# Side-chain replacements in a nanobody directed at a DUF3791 protein

The nanobody covered a largely helical surface of a DUF3791 domain-containing protein from Prevotellaceae, where acidic side chains lay alongside hydrophobic and basic ones. All structures and outcomes described here were computational predictions, and none was measured experimentally.

Target sequence: MDKIRYINMCITQFGKAFGMPSDMSFNYLKEHKALDFIDECYAAEHLLSLDDAIHDMLIISRRNGGTI

Starting nanobody: QVQLQESGGGLVQAGGSLRLSCAASERNLDIPAMGWFRQGPGKEREFAAAIRWYGGTTYYADSVKGRFTISRDNDKNTVYLQMNSLKPDDTAVYYCAAKLNPLNYDYRSAEEYDYWGQGTQVTVSS

Co-folded model of the target and the binder:
């Protein structure tokens, strides 16, 4: 799976996991540096399960001011 | 602040089994991985096993692979180390550790772990 498709899947599935539409998920993850994280760490993250990637994005978001 | 509480250590005969437990004081949403390290008499601390919390991926030292099984309980913030076919060389203080930083993917290096338990002694007699 290429990087762009992977990141889009992460955005959609993060929103599904936490009850937000994909556009809100994108804005939340972008605002709280989780998109930067998944972009920079793609090589490792895409080899993990989806649950791992979603959880790692949640942790990064919380470290950067995220409220969920 | 994460506090780790180990239990389950003790004295066992070679060939026997023990199950170690490590309970974390906080919800594991902030803990991407947990691990077990051990230090035998006169030896350096070495990696034994680690588990990623949500995906459940496991990592084992070659010396314990096939004999030890790491697992977790999602509801109790607890990881377990099931130790089977124990040998005298498994005698050590076993330390539970929590890795809080998801940006590093080296689960085998003690330097990557942020919080440590007090250790529990496992002694395997001949």
């Amino acid at each position: 799976m290429d990087k762009i498709r992977y990141i889009n899947m992460c955005i959609t599935q993060f929103g599904k996991a936490f009850g937000m539409p994909s556009d809100m998920s994108f804005n939340y993850l972008k605002e709280h540096k989780a998109l930067d994280f998944i972009d920079e760490c793609y090589a490792a993250e895409h080899l993990l399960s989806l649950d791992d990637a979603i959880h790692d994005m949640l942790i990064i978001s919380r470290r950067n001011g995220g409220t969920i | 602040q994460v506090q780790l509480q180990e239990s389950g250590g003790g004295l066992v005969q070679a060939g026997g089994s023990l199950r170690l437990s490590c309970a974390a004081s906080e919800r594991n949403l902030d803990i991407p991985a947990m691990g077990w390290f051990r230090q035998g008499p006169g030896k350096e601390r070495e990696f034994a096993a680690a588990i990623r919390w949500y995906g459940g991926t496991t990592y084992y030292a070659d010396s314990v692979k096939g004999r030890f099984t790491i697992s977790r309980d999602n509801d109790k913030n607890t990881v377990y180390l099931q130790m089977n076919s124990l040998k005298p060389d498994d005698t050590a203080v076993y330390y539970c550790a929590a890795k809080l930083n998801p940006l590093n993917y080296d689960y085998r290096s003690a330097e990557e772990y942020d919080y440590w338990g007090q250790g529990t002694q496992v002694t395997v007699s001949s």

Residues were numbered sequentially, without an antibody numbering scheme. Each step modified the baseline, the best design up to that point, and was compared with it.

## 1. N28T, L103R and R108S

The calculation strongly favored N28T, L103R and R108S, which became the baseline. In CDR3, Leu103 had rested against the target's Phe37 and Ile60. Arg103 kept Phe37, reached Cys41 and formed a salt bridge with Glu40, plausibly suiting a site both hydrophobic and acidic. The binder's Thr57 also gained a hydrogen bond to target Asp52. Positions 28 and 108 made little or no contact, but no replacement could be credited alone.

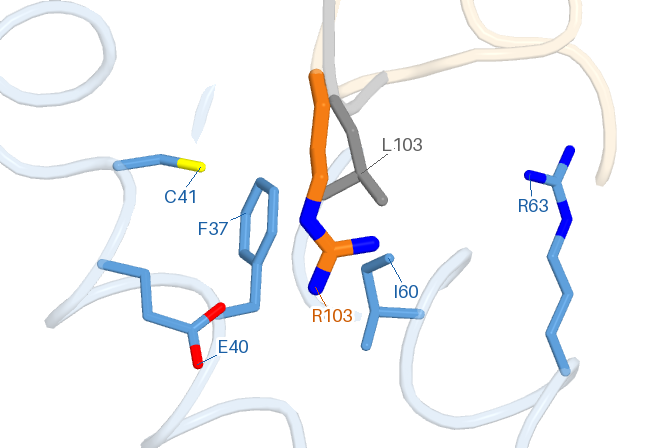
L103R beside target Phe37, Glu40, Cys41 and Ile60, with the old side chain gray, the new one orange and target residues blue. Here and below, any dashes link polar atoms that lie close in one sampled model; the discussion ignores those that don't recur across predictions.

## 2. R27V, P102N and Y105A

R27V, P102N and Y105A were heavily disfavored, leaving no reliable binding pose. Pro102 had contacted the target's Asp56 and Ile60, while Tyr105 covered Ala44, Glu45 and Leu48 and hydrogen-bonded to Glu45. Losing both CDR3 rings probably outweighed any benefit of removing Arg27's charge from beside target Arg62.

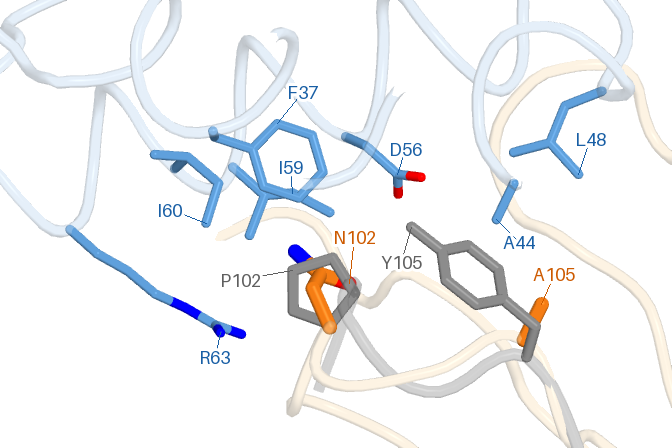
P102N and Y105A on the baseline pose, near target Ala44, Leu48, Asp56 and Ile60.

## 3. G55R, L100Y and P102L

The calculation strongly disfavored G55R, L100Y and P102L, and could not place the nanobody confidently. Gly55 had grazed the target's Asp51 and Asp52, and Leu100's backbone had bonded to target Arg63. Larger side chains may have crowded these sites, or CDR3 may have needed proline's rigidity.

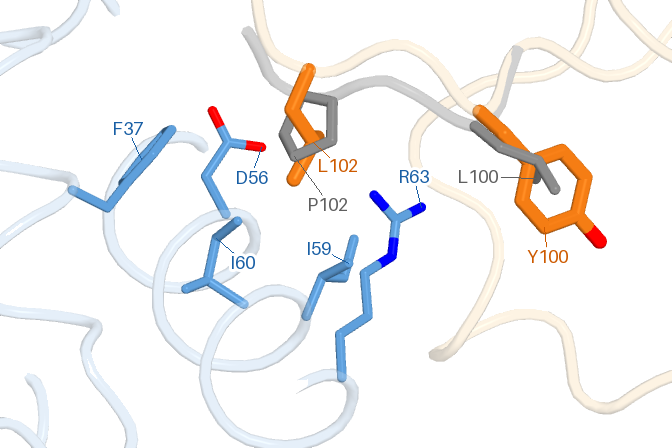
P102L and L100Y near target Asp56, Ile60 and Arg63.

## 4. Y54N

Y54N alone was sharply disfavored. In CDR2, Tyr54 had lain against the target's Asp51 and His55; with asparagine, no dependable pose emerged. A small amide apparently could not supply the aromatic ring's broad packing surface.

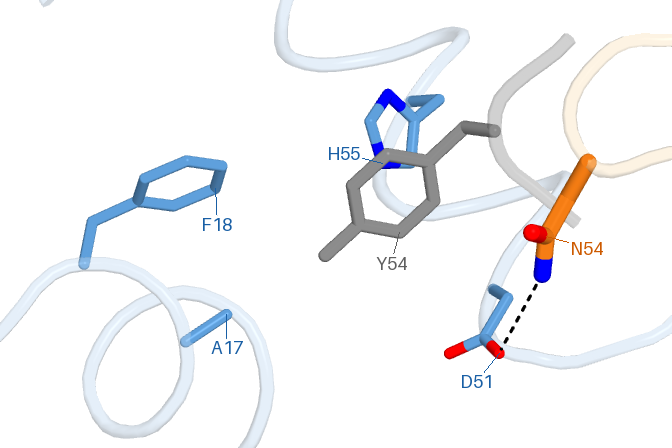
Y54N beside target Asp51 and His55.

## 5. R52Y, T57S and P102G

R52Y, T57S and P102G were also strongly disfavored, with the pose unresolved. In CDR2, Arg52 had formed salt bridges with the target's Asp52 and Asp56 and a hydrogen bond to Asp52's backbone. Tyrosine lacked the charge, serine trimmed another partner of Asp52, and glycine probably loosened CDR3.

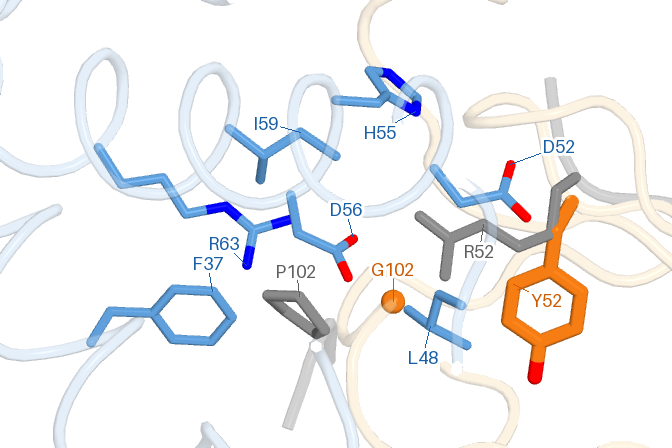
P102G and R52Y on the baseline pose, near target Asp52, Asp56 and Ile59.

## 6. R52F

The calculation weighed heavily against R52F, finding no convincing pose. This isolated replacement showed that Arg52 mattered in its own right, presumably because phenylalanine offered neither charge nor side-chain hydrogen bonds to the target's two aspartates.

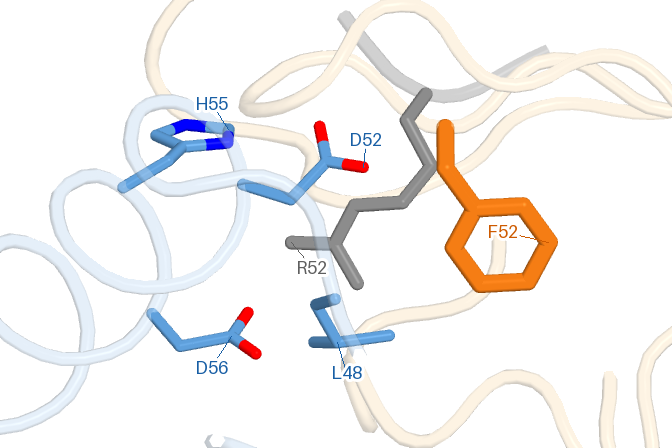
R52F on the baseline pose, facing target Asp52 and Asp56.

## 7. R52K, T57S and R103L

R52K, T57S and R103L were disfavored by a wide margin, and the placement became uncertain. Lysine kept the charge but lacked arginine's flat, multiply bonding guanidinium group. Leu103 meanwhile could not pair with target Glu40, so both acidic sites may have been affected.

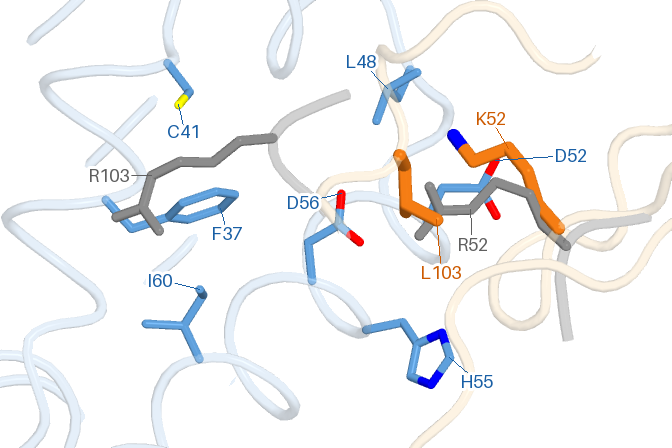
R52K and R103L on the baseline pose, near target Phe37, Asp52 and Asp56.

## 8. R52L and R103L

The pair R52L and R103L was strongly disfavored and yielded no trustworthy pose. Both arginines had paired with target carboxylates. Since the starting design had accommodated Leu103, position 52 seemed the likelier cause.

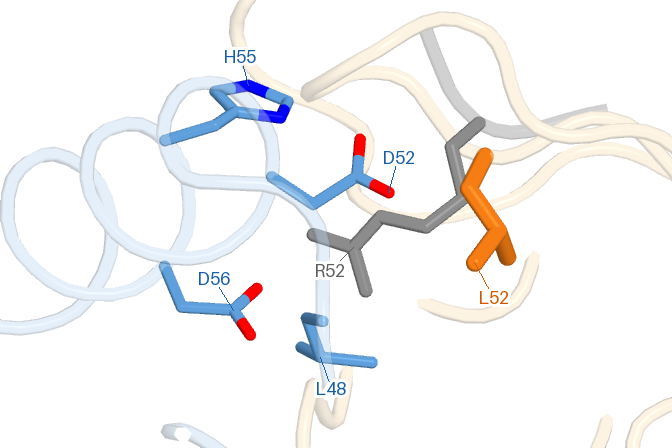
R52L on the baseline pose, near target Asp52 and Asp56.

## 9. D30F, R52G and T57R

The calculation greatly disfavored D30F, R52G and T57R, settling on no pose. In CDR1, Asp30 had formed a salt bridge with target Arg62, which phenylalanine could not reproduce. An arginine at 57 did not rescue this combination, despite threonine having bonded to target Asp52 from there.

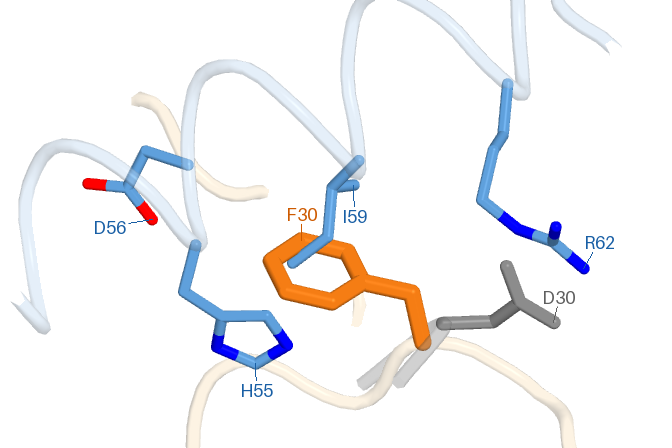
D30F on the baseline pose, near target Ile59 and Arg62.

## 10. R52M, G55L and T57L

R52M, G55L and T57L were heavily disfavored, with no secure placement. All three put hydrophobic side chains where CDR2 had met the target's Asp52, probably depriving that carboxylate of polar partners.

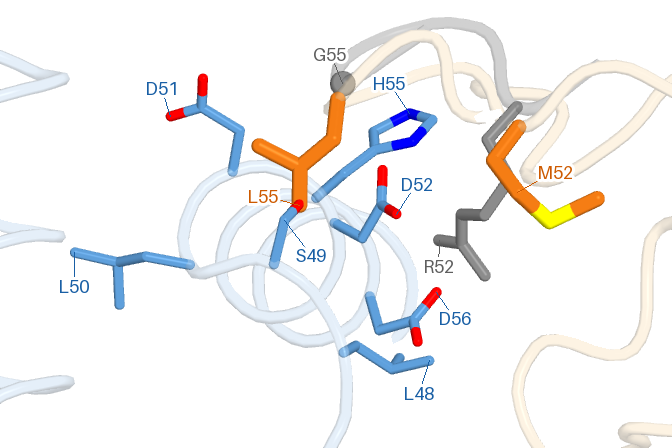
R52M and G55L on the baseline pose, near target Asp51, Asp52 and Asp56.

## 11. P32T, G56F and T57L

P32T, G56F and T57L were strongly disfavored too. The pose became unreliable even with Arg52 retained. Pro32 had leaned on target Ile59, Gly56 had skirted target Asp52, and Thr57 had hydrogen-bonded to it. Altered packing, added bulk or the missing hydroxyl could each have contributed.

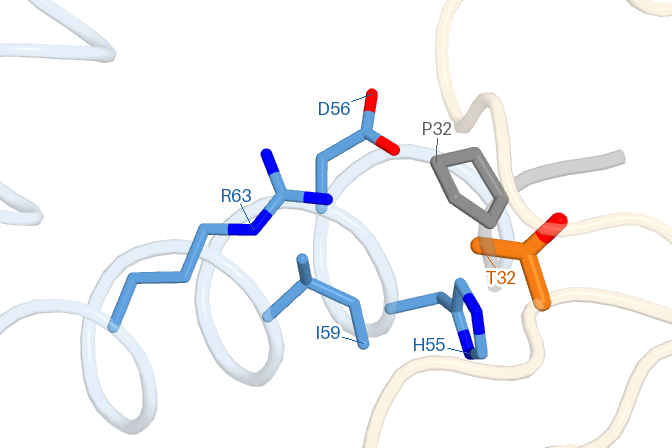
P32T near target His55 and Ile59.

## 12. Y54R, P102D and R103Y

The calculation sharply disfavored Y54R, P102D and R103Y, and no credible pose remained. These removed the ring against target His55 and the charge facing target Glu40. Aspartate at 102 may also have been repelled by the target's Asp56.

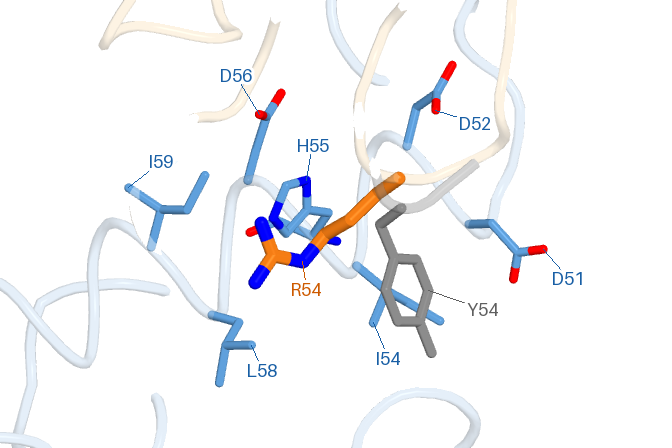
Y54R on the baseline pose, near target Asp51 and His55.

## 13. W53L

W53L was favored by the calculation and carried forward. Both tryptophan and leucine only brushed the target's His55, but the binder's Arg52 gained a hydrogen bond to it, while Leu29 lost contact with target Leu58. The smaller residue perhaps let CDR2 settle more comfortably.

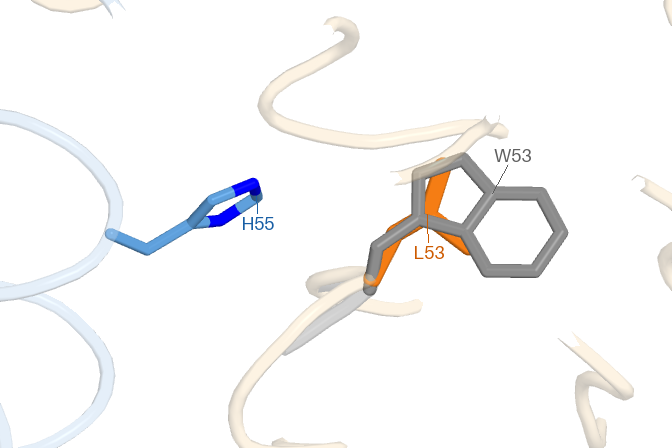
W53L beside target His55.

## 14. P32V and R52K

P32V with R52K was strongly disfavored, although a pose persisted. Valine still touched target Ile59. Lysine kept the salt bridge to target Asp56 but lost the one to Asp52, along with the hydrogen bonds to His55 and Asp52's backbone. This suggested that charge alone could not replace arginine's reach and geometry, though valine may have contributed.

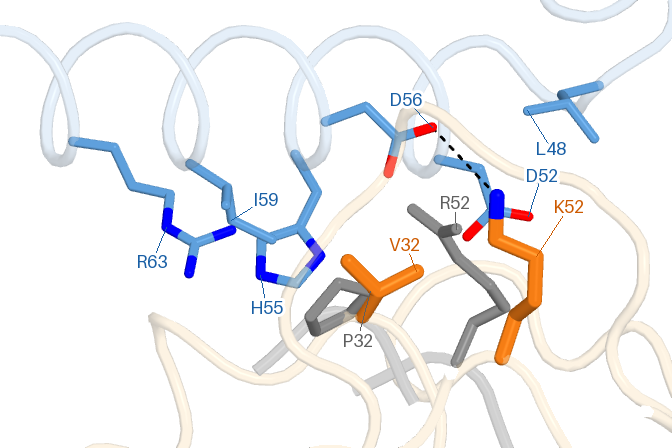
R52K and P32V near target Asp52, His55, Asp56 and Ile59.

## 15. P32D and R52E

P32D and R52E were disfavored to a large degree, leaving the pose undefined. Glutamate would probably have repelled the target aspartates that Arg52 had bridged, and aspartate was a poor chemical match for target Ile59.

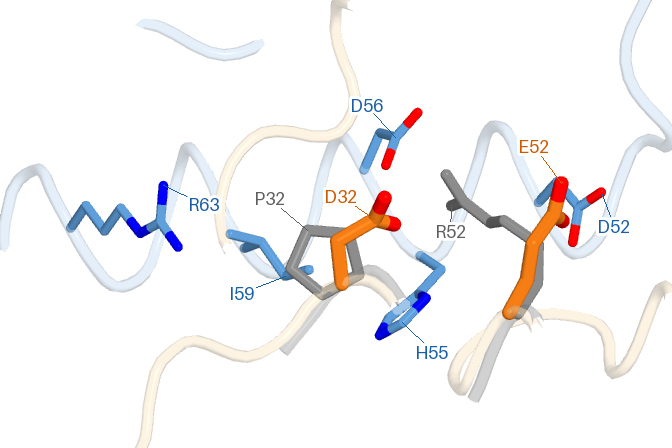
R52E and P32D on the baseline pose, near target Asp52, Asp56 and Ile59.

## 16. N101E and N104R

The calculation favored N101E and N104R, which joined the baseline. Neither CDR3 position touched the target consistently, before or after. The binder's Pro102 even lost contact with target Ile60, and Arg103 its salt bridge to Glu40, so the contacts did not explain the gain.

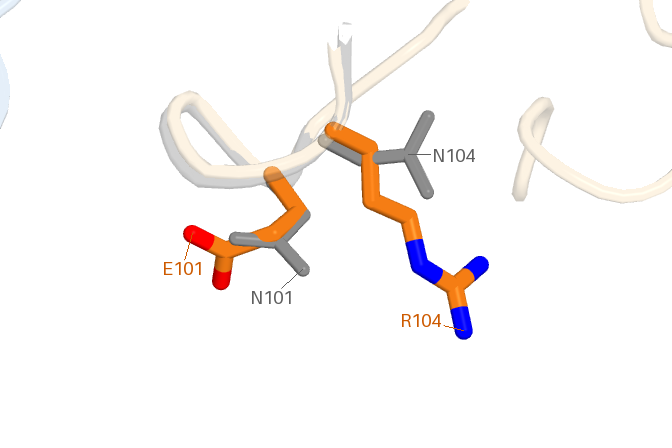
N101E and N104R, with no target residue close enough to be drawn.

## 17. L53M, K99I and L100G

L53M, K99I and L100G were favored and retained. Met53 still only grazed target His55, position 99 stayed off the interface, and Gly100 preserved the backbone hydrogen bond to target Arg63. Elsewhere, Tyr54 gained packing against target Ile54, and Pro102 against Ile59 and Ile60, suggesting that the loops had seated more closely.

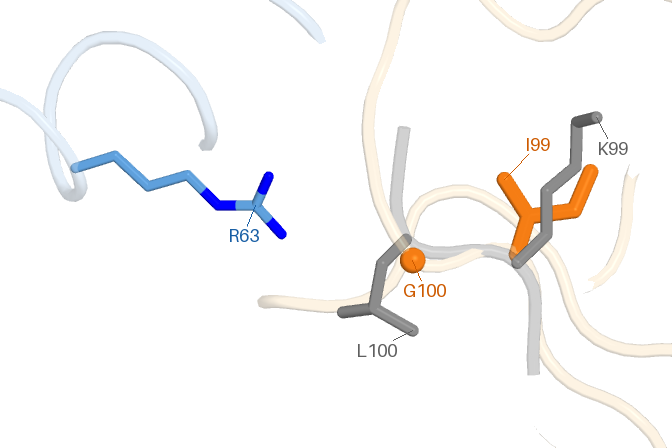
L100G and K99I near target Arg63.

## The best design and the target's preferences

The design from step 17 was the best overall, strongly favored over the start. It carried N28T, W53M, K99I, L100G, N101E, L103R, N104R and R108S, and its confidently predicted interface again included the salt bridge from Arg103 to target Glu40.

Final nanobody: QVQLQESGGGLVQAGGSLRLSCAASERTLDIPAMGWFRQGPGKEREFAAAIRMYGGTTYYADSVKGRFTISRDNDKNTVYLQMNSLKPDDTAVYYCAAIGEPRRYDYSSAEEYDYWGQGTQVTVSS

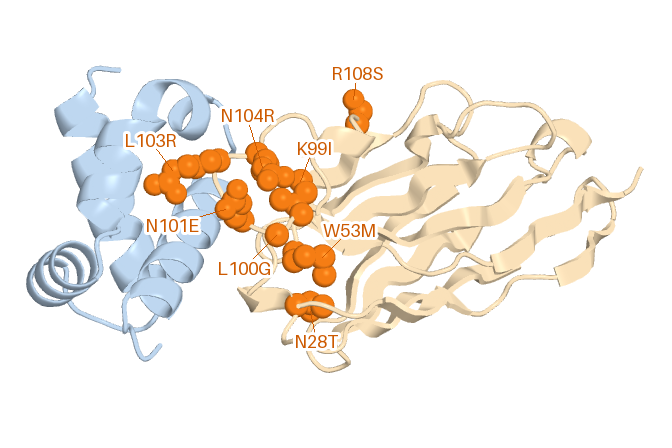
The final complex, with the target pale blue, the binder pale orange and side chains differing from the start as orange spheres.

The predictions favored arginine at binder position 52, engaging target Asp52, His55 and Asp56, and tyrosine at 54, against target Phe18, Asp51, Ile54 and His55. Single replacements supported both. Evidence from combined replacements was less direct, but pointed to Arg103 for the target's Phe37 and Glu40, Tyr105 for Ala44, Glu45 and Leu48, Asp30 for Arg62, Thr57 for Asp52, and prolines at 32 and 102 for the patch around Ile59. Binder position 100 contacted the target through its backbone and needed no side chain.

The predictions argued against replacing Arg52, even with lysine, shrinking Tyr54, or putting bulky hydrophobic groups against the target's aspartates. They favored preserving this polar and aromatic core while varying marginal binder positions such as 53 and the peripheral residues of CDR3.